The target is a bacterial plasmid maintenance system killer protein: MIQSFADQTAADLFRERNTRAARRIPRDIWRVAQRKLKALDVAARLEDLAIPAGNRLEALKGVQGGRFSIRVNDRYRVTFRWELEHAYEVSVEDYR

The starting binder is a nanobody of 121 residues: QWQLVESGGGLVQAGGSLRLSCTASGRTFSNSAMGWYRQTAGNEREWVAFILGNGSSGYADSVKGRFTISRDNAKNTVYLQMNSLKPEDTAVYYCARISSFRGGRPIADYWGQGTPVTVSS

Co-folded model of the target and the binder:
């Protein structure tokens, strides 16, 4: 279950609010991003997010070490810290 | 039930290499996160590396660049390649199933029996 967001953009997308912060993410990916955020919220275990395979659940490296990601598309991902049964500091990020 | 069986431990000189294997029997682990831990006498087990079902992996700072975790889901096996070994790597190494994470560190809920590794100077 999602317990916190790293930024307002992810929070507004998850809450399905059409705000200036949410519009920083291209509208054509909103449905997919919101579906991935919902999947993150309902996941009981981190490994639940490995399905479907298109999520490309990944342990991040470098400065983001200790966090995980699931794919939105070739450019965007949902990133988070996972503690026990919950997601923290959830963000929707550009891969760049 | 299922079992985790480690192999490949032994005595090696500092600077050497060793490859540990962990095979699961009774159940498939193709989607399960798996990890390696190690324990020295009088200390708690410490996390070394983890690998997700899809092959994505993470490492403790003390082993980054020297150790590589991998998996062969068809053989239900997880490997730990240990290079550039140091005397401080001396420990009993345990294969484990990862049930969760806390503070970016994996938490195990099922353990193998362990394989001892000794790195001599």

The site takes in the target's helical residues L46, E47 and A50, its strand residues F68, W82 and E83, and loops that include L57 to A59, K61 and L84. From the binder's CDR1, A33 meets target E47. From CDR2, F50 and L52 rest on target F68, while N54 and S56 hydrogen-bond to the target's backbone. CDR3 runs along target E83 and L84 and sets its F101 against target L46 and F68.

Numbering runs sequentially along each chain and follows no antibody scheme. All structures and effects here come from computed models and comparisons between them; none is measured. Each variant is compared with the current lead, which at first is the starting binder.

## Variant 1: A33L

A33 in CDR1 makes a backbone hydrogen bond to target E47. With A33L installed, the nanobody is predicted to be a far better binder, and it becomes the current lead.

L33 packs against target E47, probably filling space that alanine leaves empty. Elsewhere, binder S100 gains a hydrogen bond to target W82 and binder R102 settles on target L84, while binder S57 loses its backbone bond to target K61.

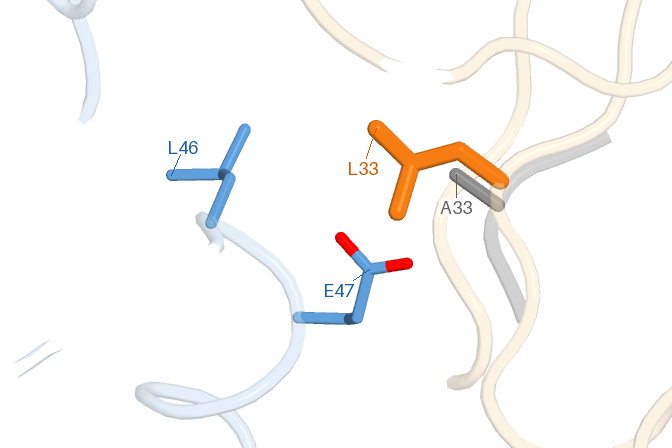
A33L beside target L46 and E47, with the old side chain in gray, the new one in orange and target residues in blue. Only one of the repeated predictions is pictured each time, with dashes for its possible hydrogen bonds; the description keeps to bonds found in a majority of the models.

## Variant 2: L33I and F50T

Binder L33 lies against target E47, and binder F50 covers target A59 and F68. Relative to the current lead, L33I with F50T greatly weakens the predicted association.

No reliable pose emerges. Isoleucine keeps leucine's size, whereas threonine gives up an entire aromatic ring, so F50T is the likelier cause, though this pair cannot separate them.

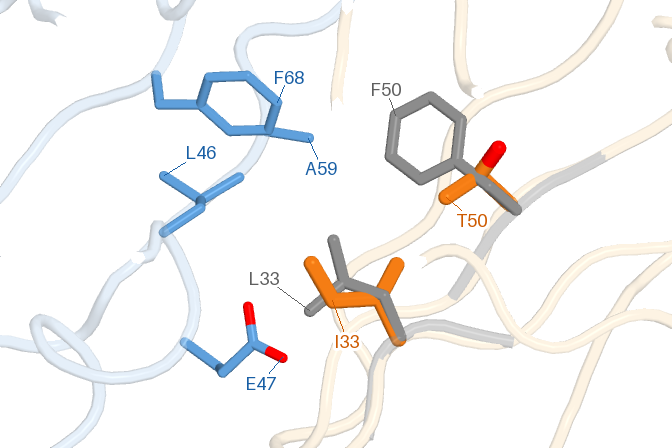
L33I and F50T overlaid on the lead's pose, with target L46, E47, A59 and F68.

## Variant 3: L52K and S57L

In CDR2, L52 packs against target L57, E58 and F68, while S57 grazes target A59. For L52K with S57L, predicted affinity is sharply down.

The binder cannot be placed with confidence. Putting a charged lysine against hydrophobic side chains is plausibly costly, but S57L may contribute too.

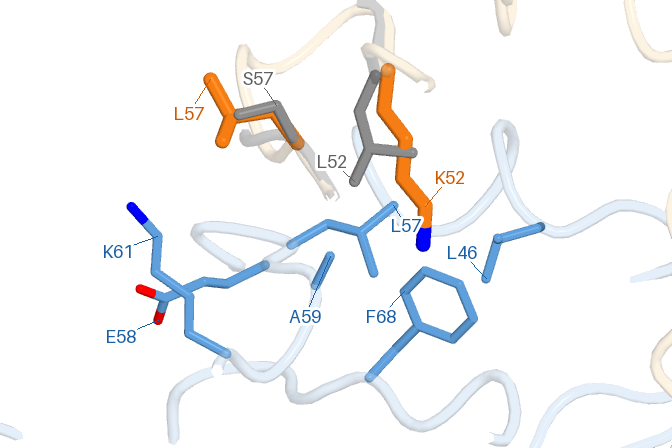
L52K and S57L overlaid on the lead's pose, with target L46, L57, E58, A59, K61 and F68.

## Variant 4: N54V

Binder N54 hydrogen-bonds to the backbone of target L57. The N54V variant's engagement with the target is expected to fade severely.

This single mutation is enough to leave the pose uncertain. Valine has no side-chain donor or acceptor, which suggests that the asparagine's hydrogen bond helps hold CDR2 in place.

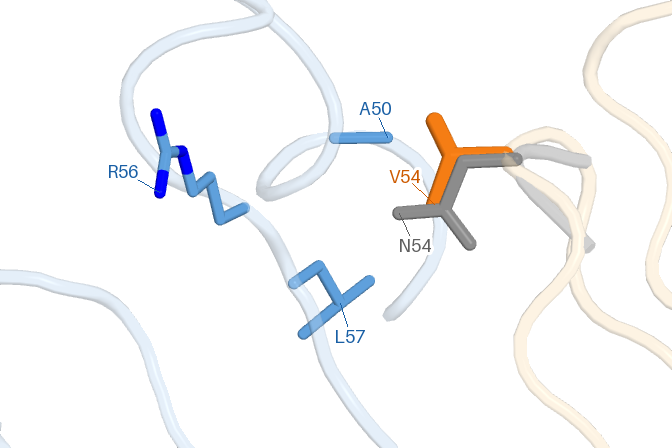
N54V overlaid on the lead's pose, with target A50, R56 and L57.

## Variant 5: F101Y and G104N

In CDR3, F101 contacts target L46 and F68 and pairs backbone to backbone with target L84. Binder G104 brushes target G65, G66 and E83. As a result of F101Y and G104N, computed affinity falls steeply.

There is no dependable pose to inspect. Tyrosine's hydroxyl may be unwelcome on a hydrophobic patch, or the loop may need glycine's small size and flexibility at 104.

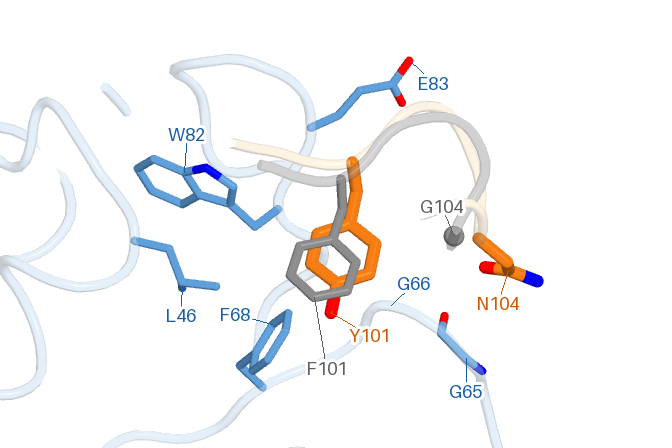
F101Y and G104N with target L46, G65, G66, F68, W82 and E83.

## Variant 6: L33K and G104T

Binder L33 rests on target E47, and binder G104 skims target G65, G66 and E83. With L33K and G104T installed, the nanobody is predicted to be a much poorer binder.

A lysine near a glutamate might suggest a salt bridge, but no trustworthy pose supports one. Lost packing at 33 and a stiffer loop at 104 are both possible causes.

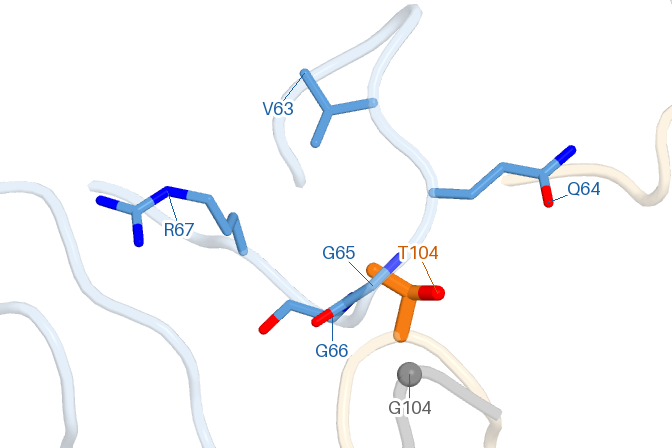
G104T overlaid on the lead's pose, with target V63 through R67.

## Variant 7: S57Y and R102N

Binder S57 has only a glancing contact with target A59, while binder R102 lies on target E83 and L84. Relative to the current lead, S57Y with R102N weakens the modelled association greatly.

Y57 packs against target K61 and makes a backbone hydrogen bond to it, but N102 hardly reaches target E83 and leaves L84. The loss of arginine's long side chain may outweigh the new contacts.

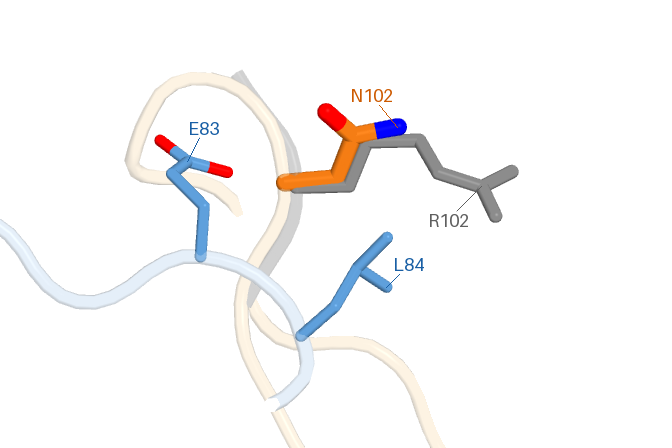
R102N with target E83 and L84.

## Variant 8: L52I

Binder L52 sits against target L57, E58 and F68. For L52I, predicted affinity is down.

I52 keeps target L57 and F68 but loses E58, and binder S56 also stops packing on that glutamate. Leucine and isoleucine are equal in size and both hydrophobic, so shape probably matters here: branching next to the backbone seems to fit less well.

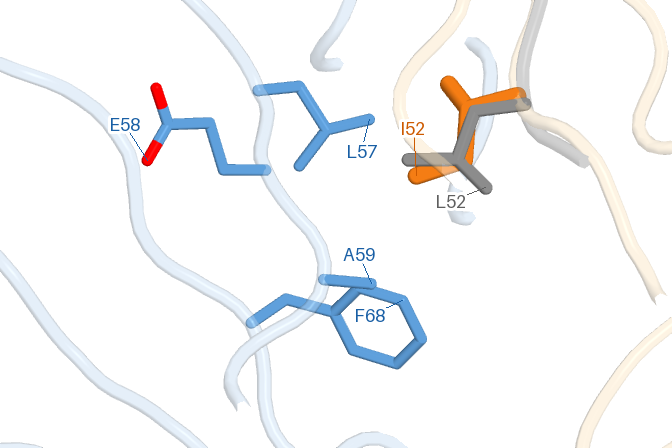
L52I with target L57, E58, A59 and F68.

## Variant 9: S56F and F101R

Binder S56 touches target E58 and hydrogen-bonds to the backbone of target A59. Binder F101 covers target L46 and F68 and shares a backbone bond with target L84. With S56F and F101R, engagement is expected to fade dramatically.

No convincing pose is found. One mutation removes a hydrogen-bonding hydroxyl and the other brings charge to a hydrophobic patch, so either could be responsible.

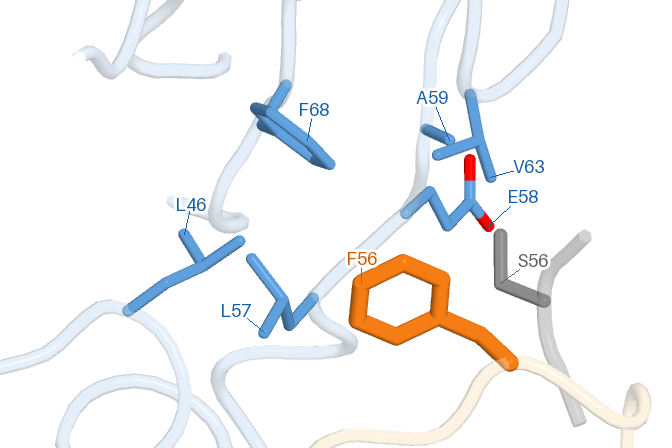
S56F with target L46, L57, E58, A59, V63 and F68.

## Variant 10: N31Y

N31 in CDR1 is in light contact with target E47 and I51. After N31Y, computed affinity holds about level, and the mutation is not carried forward.

Y31 does pack against target I51. The position probably lies at the rim of the interface, where a ring can be accommodated without adding much.

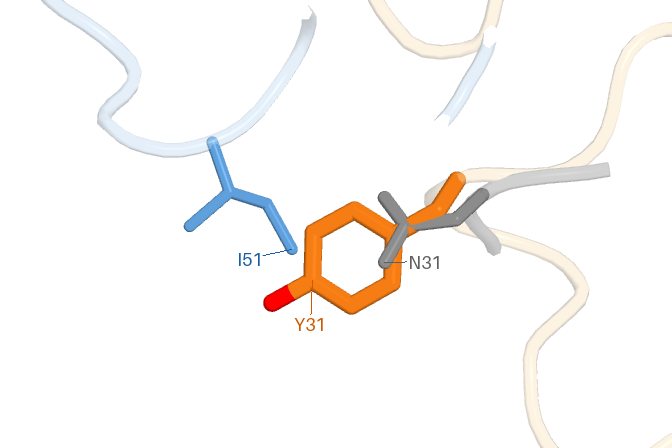
N31Y with target I51.

## Variant 11: S57W and G104S

Binder S57 grazes target A59, and binder G104 just reaches target G65, G66 and E83. With S57W and G104S installed, the nanobody is predicted to be a far weaker binder.

W57 gains packing and a backbone hydrogen bond with target K61, and S104 brushes only target G66. Binder S100 loses its bond to target W82, and binder R102 comes off target L84. As in variant 7, a gain at target K61 accompanies losses in CDR3, which may matter more.

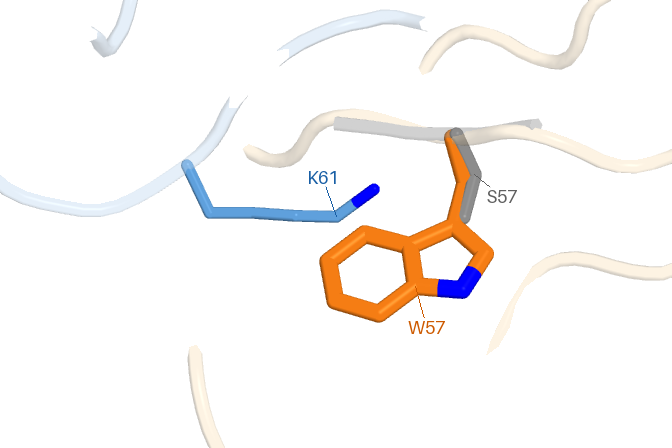
S57W with target K61.

## Variant 12: S56F and R102G

Binder S56 contacts target E58 and the A59 backbone, while binder R102 leans on target E83 and L84. Relative to the current lead, S56F with R102G severely weakens the predicted association.

The placement is uncertain. Phenylalanine cannot replace serine's hydrogen bond, and glycine removes packing and may loosen CDR3. S56F again has a partner, so its own share is unknown.

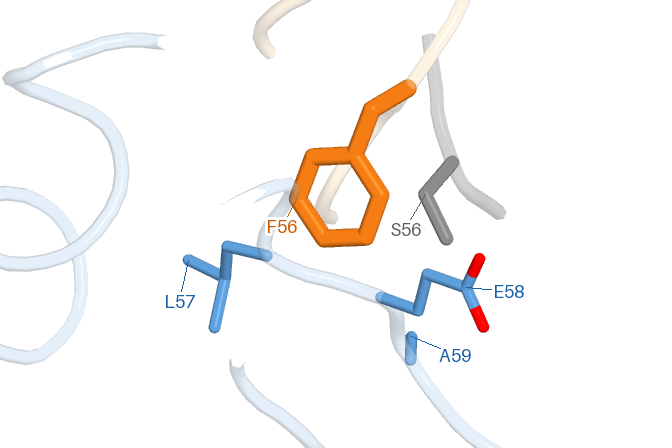
S56F with target L57, E58 and A59.

## Variant 13: S56L and G104Q

Both binder residues are small: S56 fits against target E58 and bonds to the A59 backbone, and G104 passes close to target G65, G66 and E83. For S56L with G104Q, predicted affinity is far lower.

Without a reliable pose, new contacts cannot be read. Larger side chains may crowd either place where the chains approach each other.

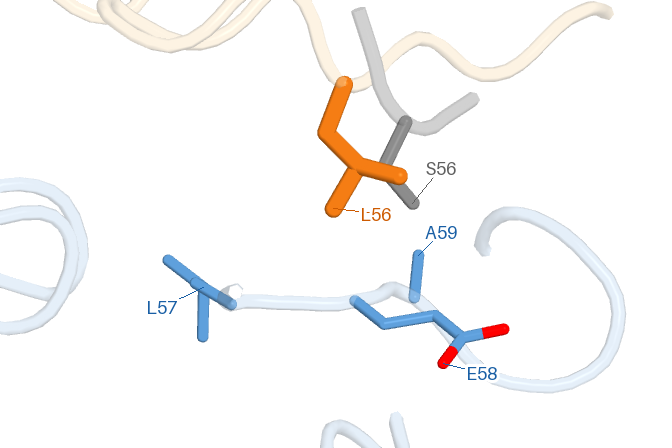
S56L with target L57, E58 and A59.

## Variant 14: S56N and S100I

Binder S56 engages target E58 and A59. Binder S100 hydrogen-bonds to target W82 and to the backbone of target L84, a residue it also packs against. With S56N and S100I, engagement is expected to fade sharply.

The complex has no well-defined pose. Isoleucine cannot make serine's side-chain hydrogen bonds, and asparagine, though polar, may have the wrong reach at 56.

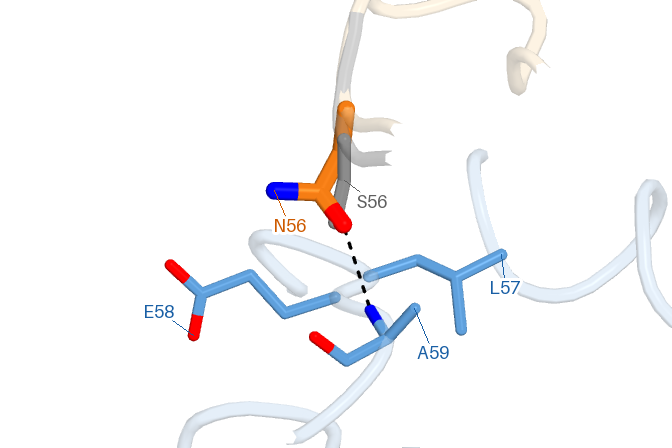
S56N with target L57, E58 and A59.

## Variant 15: F50R and G104N

Binder F50 lies over target A59 and F68, and binder G104 skims target G65, G66 and E83. As a result of F50R and G104N, computed affinity decreases greatly.

The binder adopts a different pose. R50 hydrogen-bonds to the backbone of target V63 and G65, and N104 has no consistent partner. These polar contacts apparently cannot make up for the original packing, although neither mutation is tested alone.

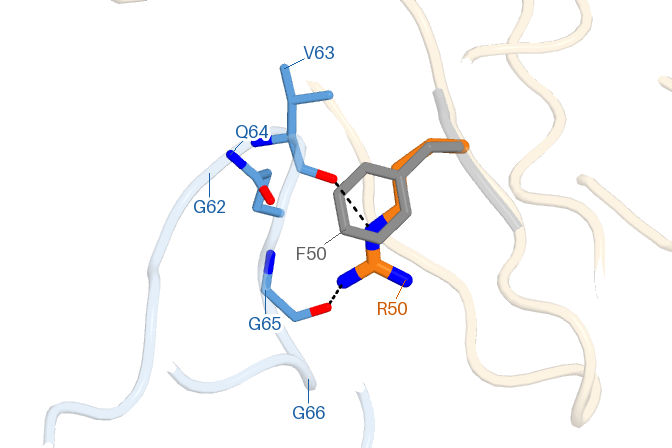
F50R with target G62 through G66, the earlier binder overlaid on the new pose.

## Variant 16: L33I and G103N

Binder L33 packs against target E47, and binder G103 makes a backbone hydrogen bond to target E83. With L33I and G103N installed, the nanobody is predicted to be a better binder, and both mutations join the current lead.

I33 reaches target L46 as well as E47, and N103 keeps the backbone bond. The wider hydrophobic contact is a plausible reason, though the credit belongs to the pair. The result also strengthens the case against F50T in variant 2.

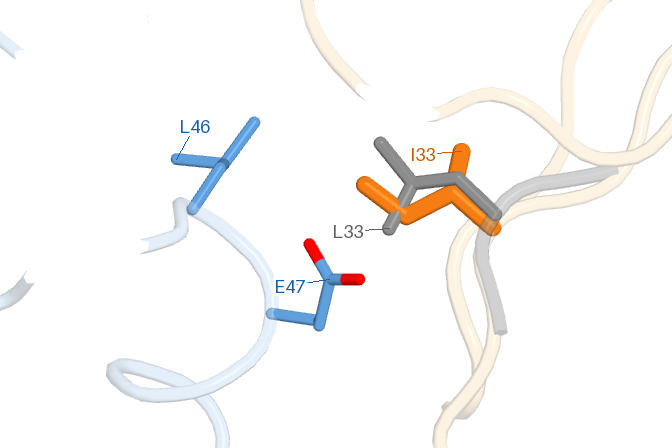
L33I with target L46 and E47.

## Variant 17: I98V and S100R

In CDR3, I98 has no persistent contact with the target, while S100 bonds to target W82 and the L84 backbone. Relative to the current lead, I98V with S100R greatly weakens the modelled association.

R100 still rests on target L84 and forms a salt bridge with target E85, but serine's hydrogen bonds are gone. V98 grazes target E47, and binder N31 now packs against target I51. The salt bridge is probably a poor exchange for those bonds, though I98V may also disturb the loop.

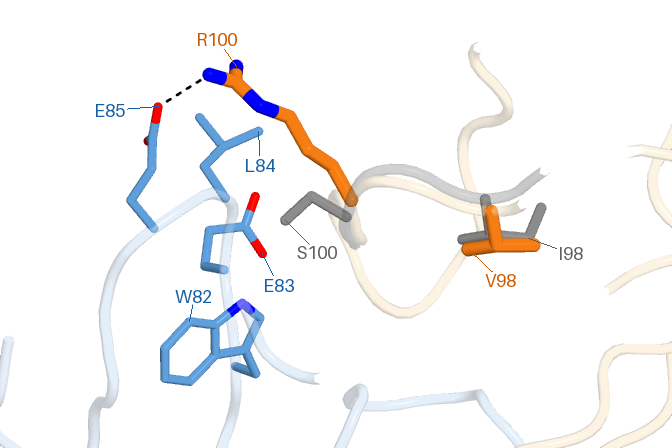
S100R and I98V with target W82, E83, L84 and E85.

## Variant 18: N54F

Binder N54 holds the backbone of target L57 through a hydrogen bond. For N54F, predicted affinity is steeply down.

F54 packs against target A50, and the hydrogen bond disappears. A small and a large hydrophobic residue have each fared badly here alone, so the polar bond is probably what this position supplies.

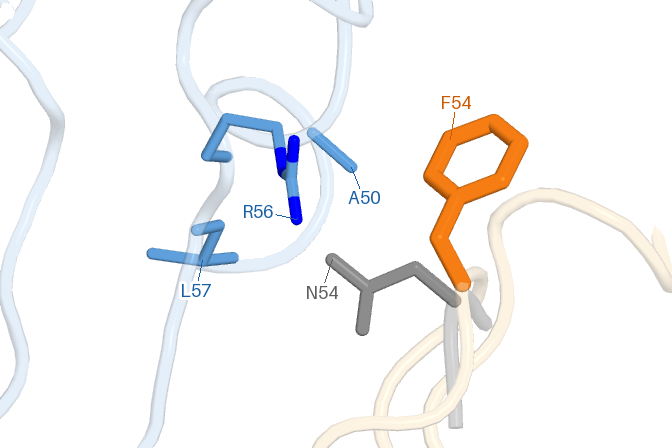
N54F with target A50, R56 and L57.

## What the target favors

The best design overall is variant 16, which differs from the start by A33I and G103N and is predicted to bind far better, with a confidently modelled interface: QWQLVESGGGLVQAGGSLRLSCTASGRTFSNSIMGWYRQTAGNEREWVAFILGNGSSGYADSVKGRFTISRDNAKNTVYLQMNSLKPEDTAVYYCARISSFRNGRPIADYWGQGTPVTVSS

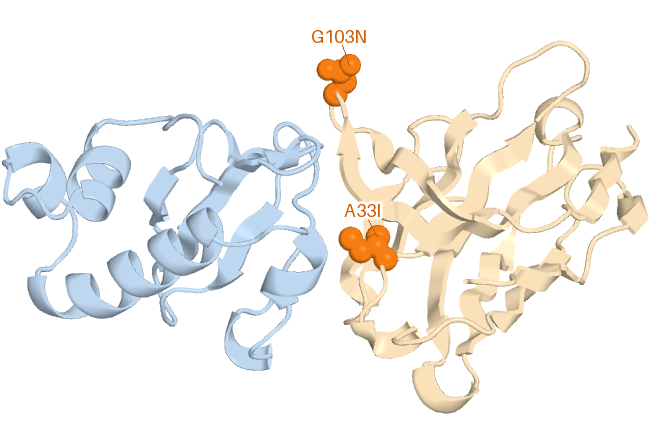
The whole final complex, with the target in pale blue, the binder in pale orange and the side chains changed by A33I and G103N as orange spheres.

The predictions favor a hydrophobic center over target L46 and F68. On the binder, that means leucine or isoleucine at 33, leucine in preference to isoleucine at 52, and phenylalanine at 50 and 101. Around this center they favor short polar side chains that bond to the target's backbone: binder N54 to target L57, binder S56 to target A59, and binder S100 to target L84, with a further bond to target W82. In CDR3 they also favor keeping R102 and G104, while position 103 bonds through its backbone as either glycine or asparagine. The evidence is most direct at 33, 52 and 54, since these other positions change only in pairs.

The changes to avoid, on these predictions, are those that put charge into the hydrophobic center, replace the short hydrogen-bonding residues with hydrophobic or bulky ones, or add a side chain at 104. Aromatic rings at binder positions 31 and 57 make new contacts, but no variant carrying one is predicted to bind better.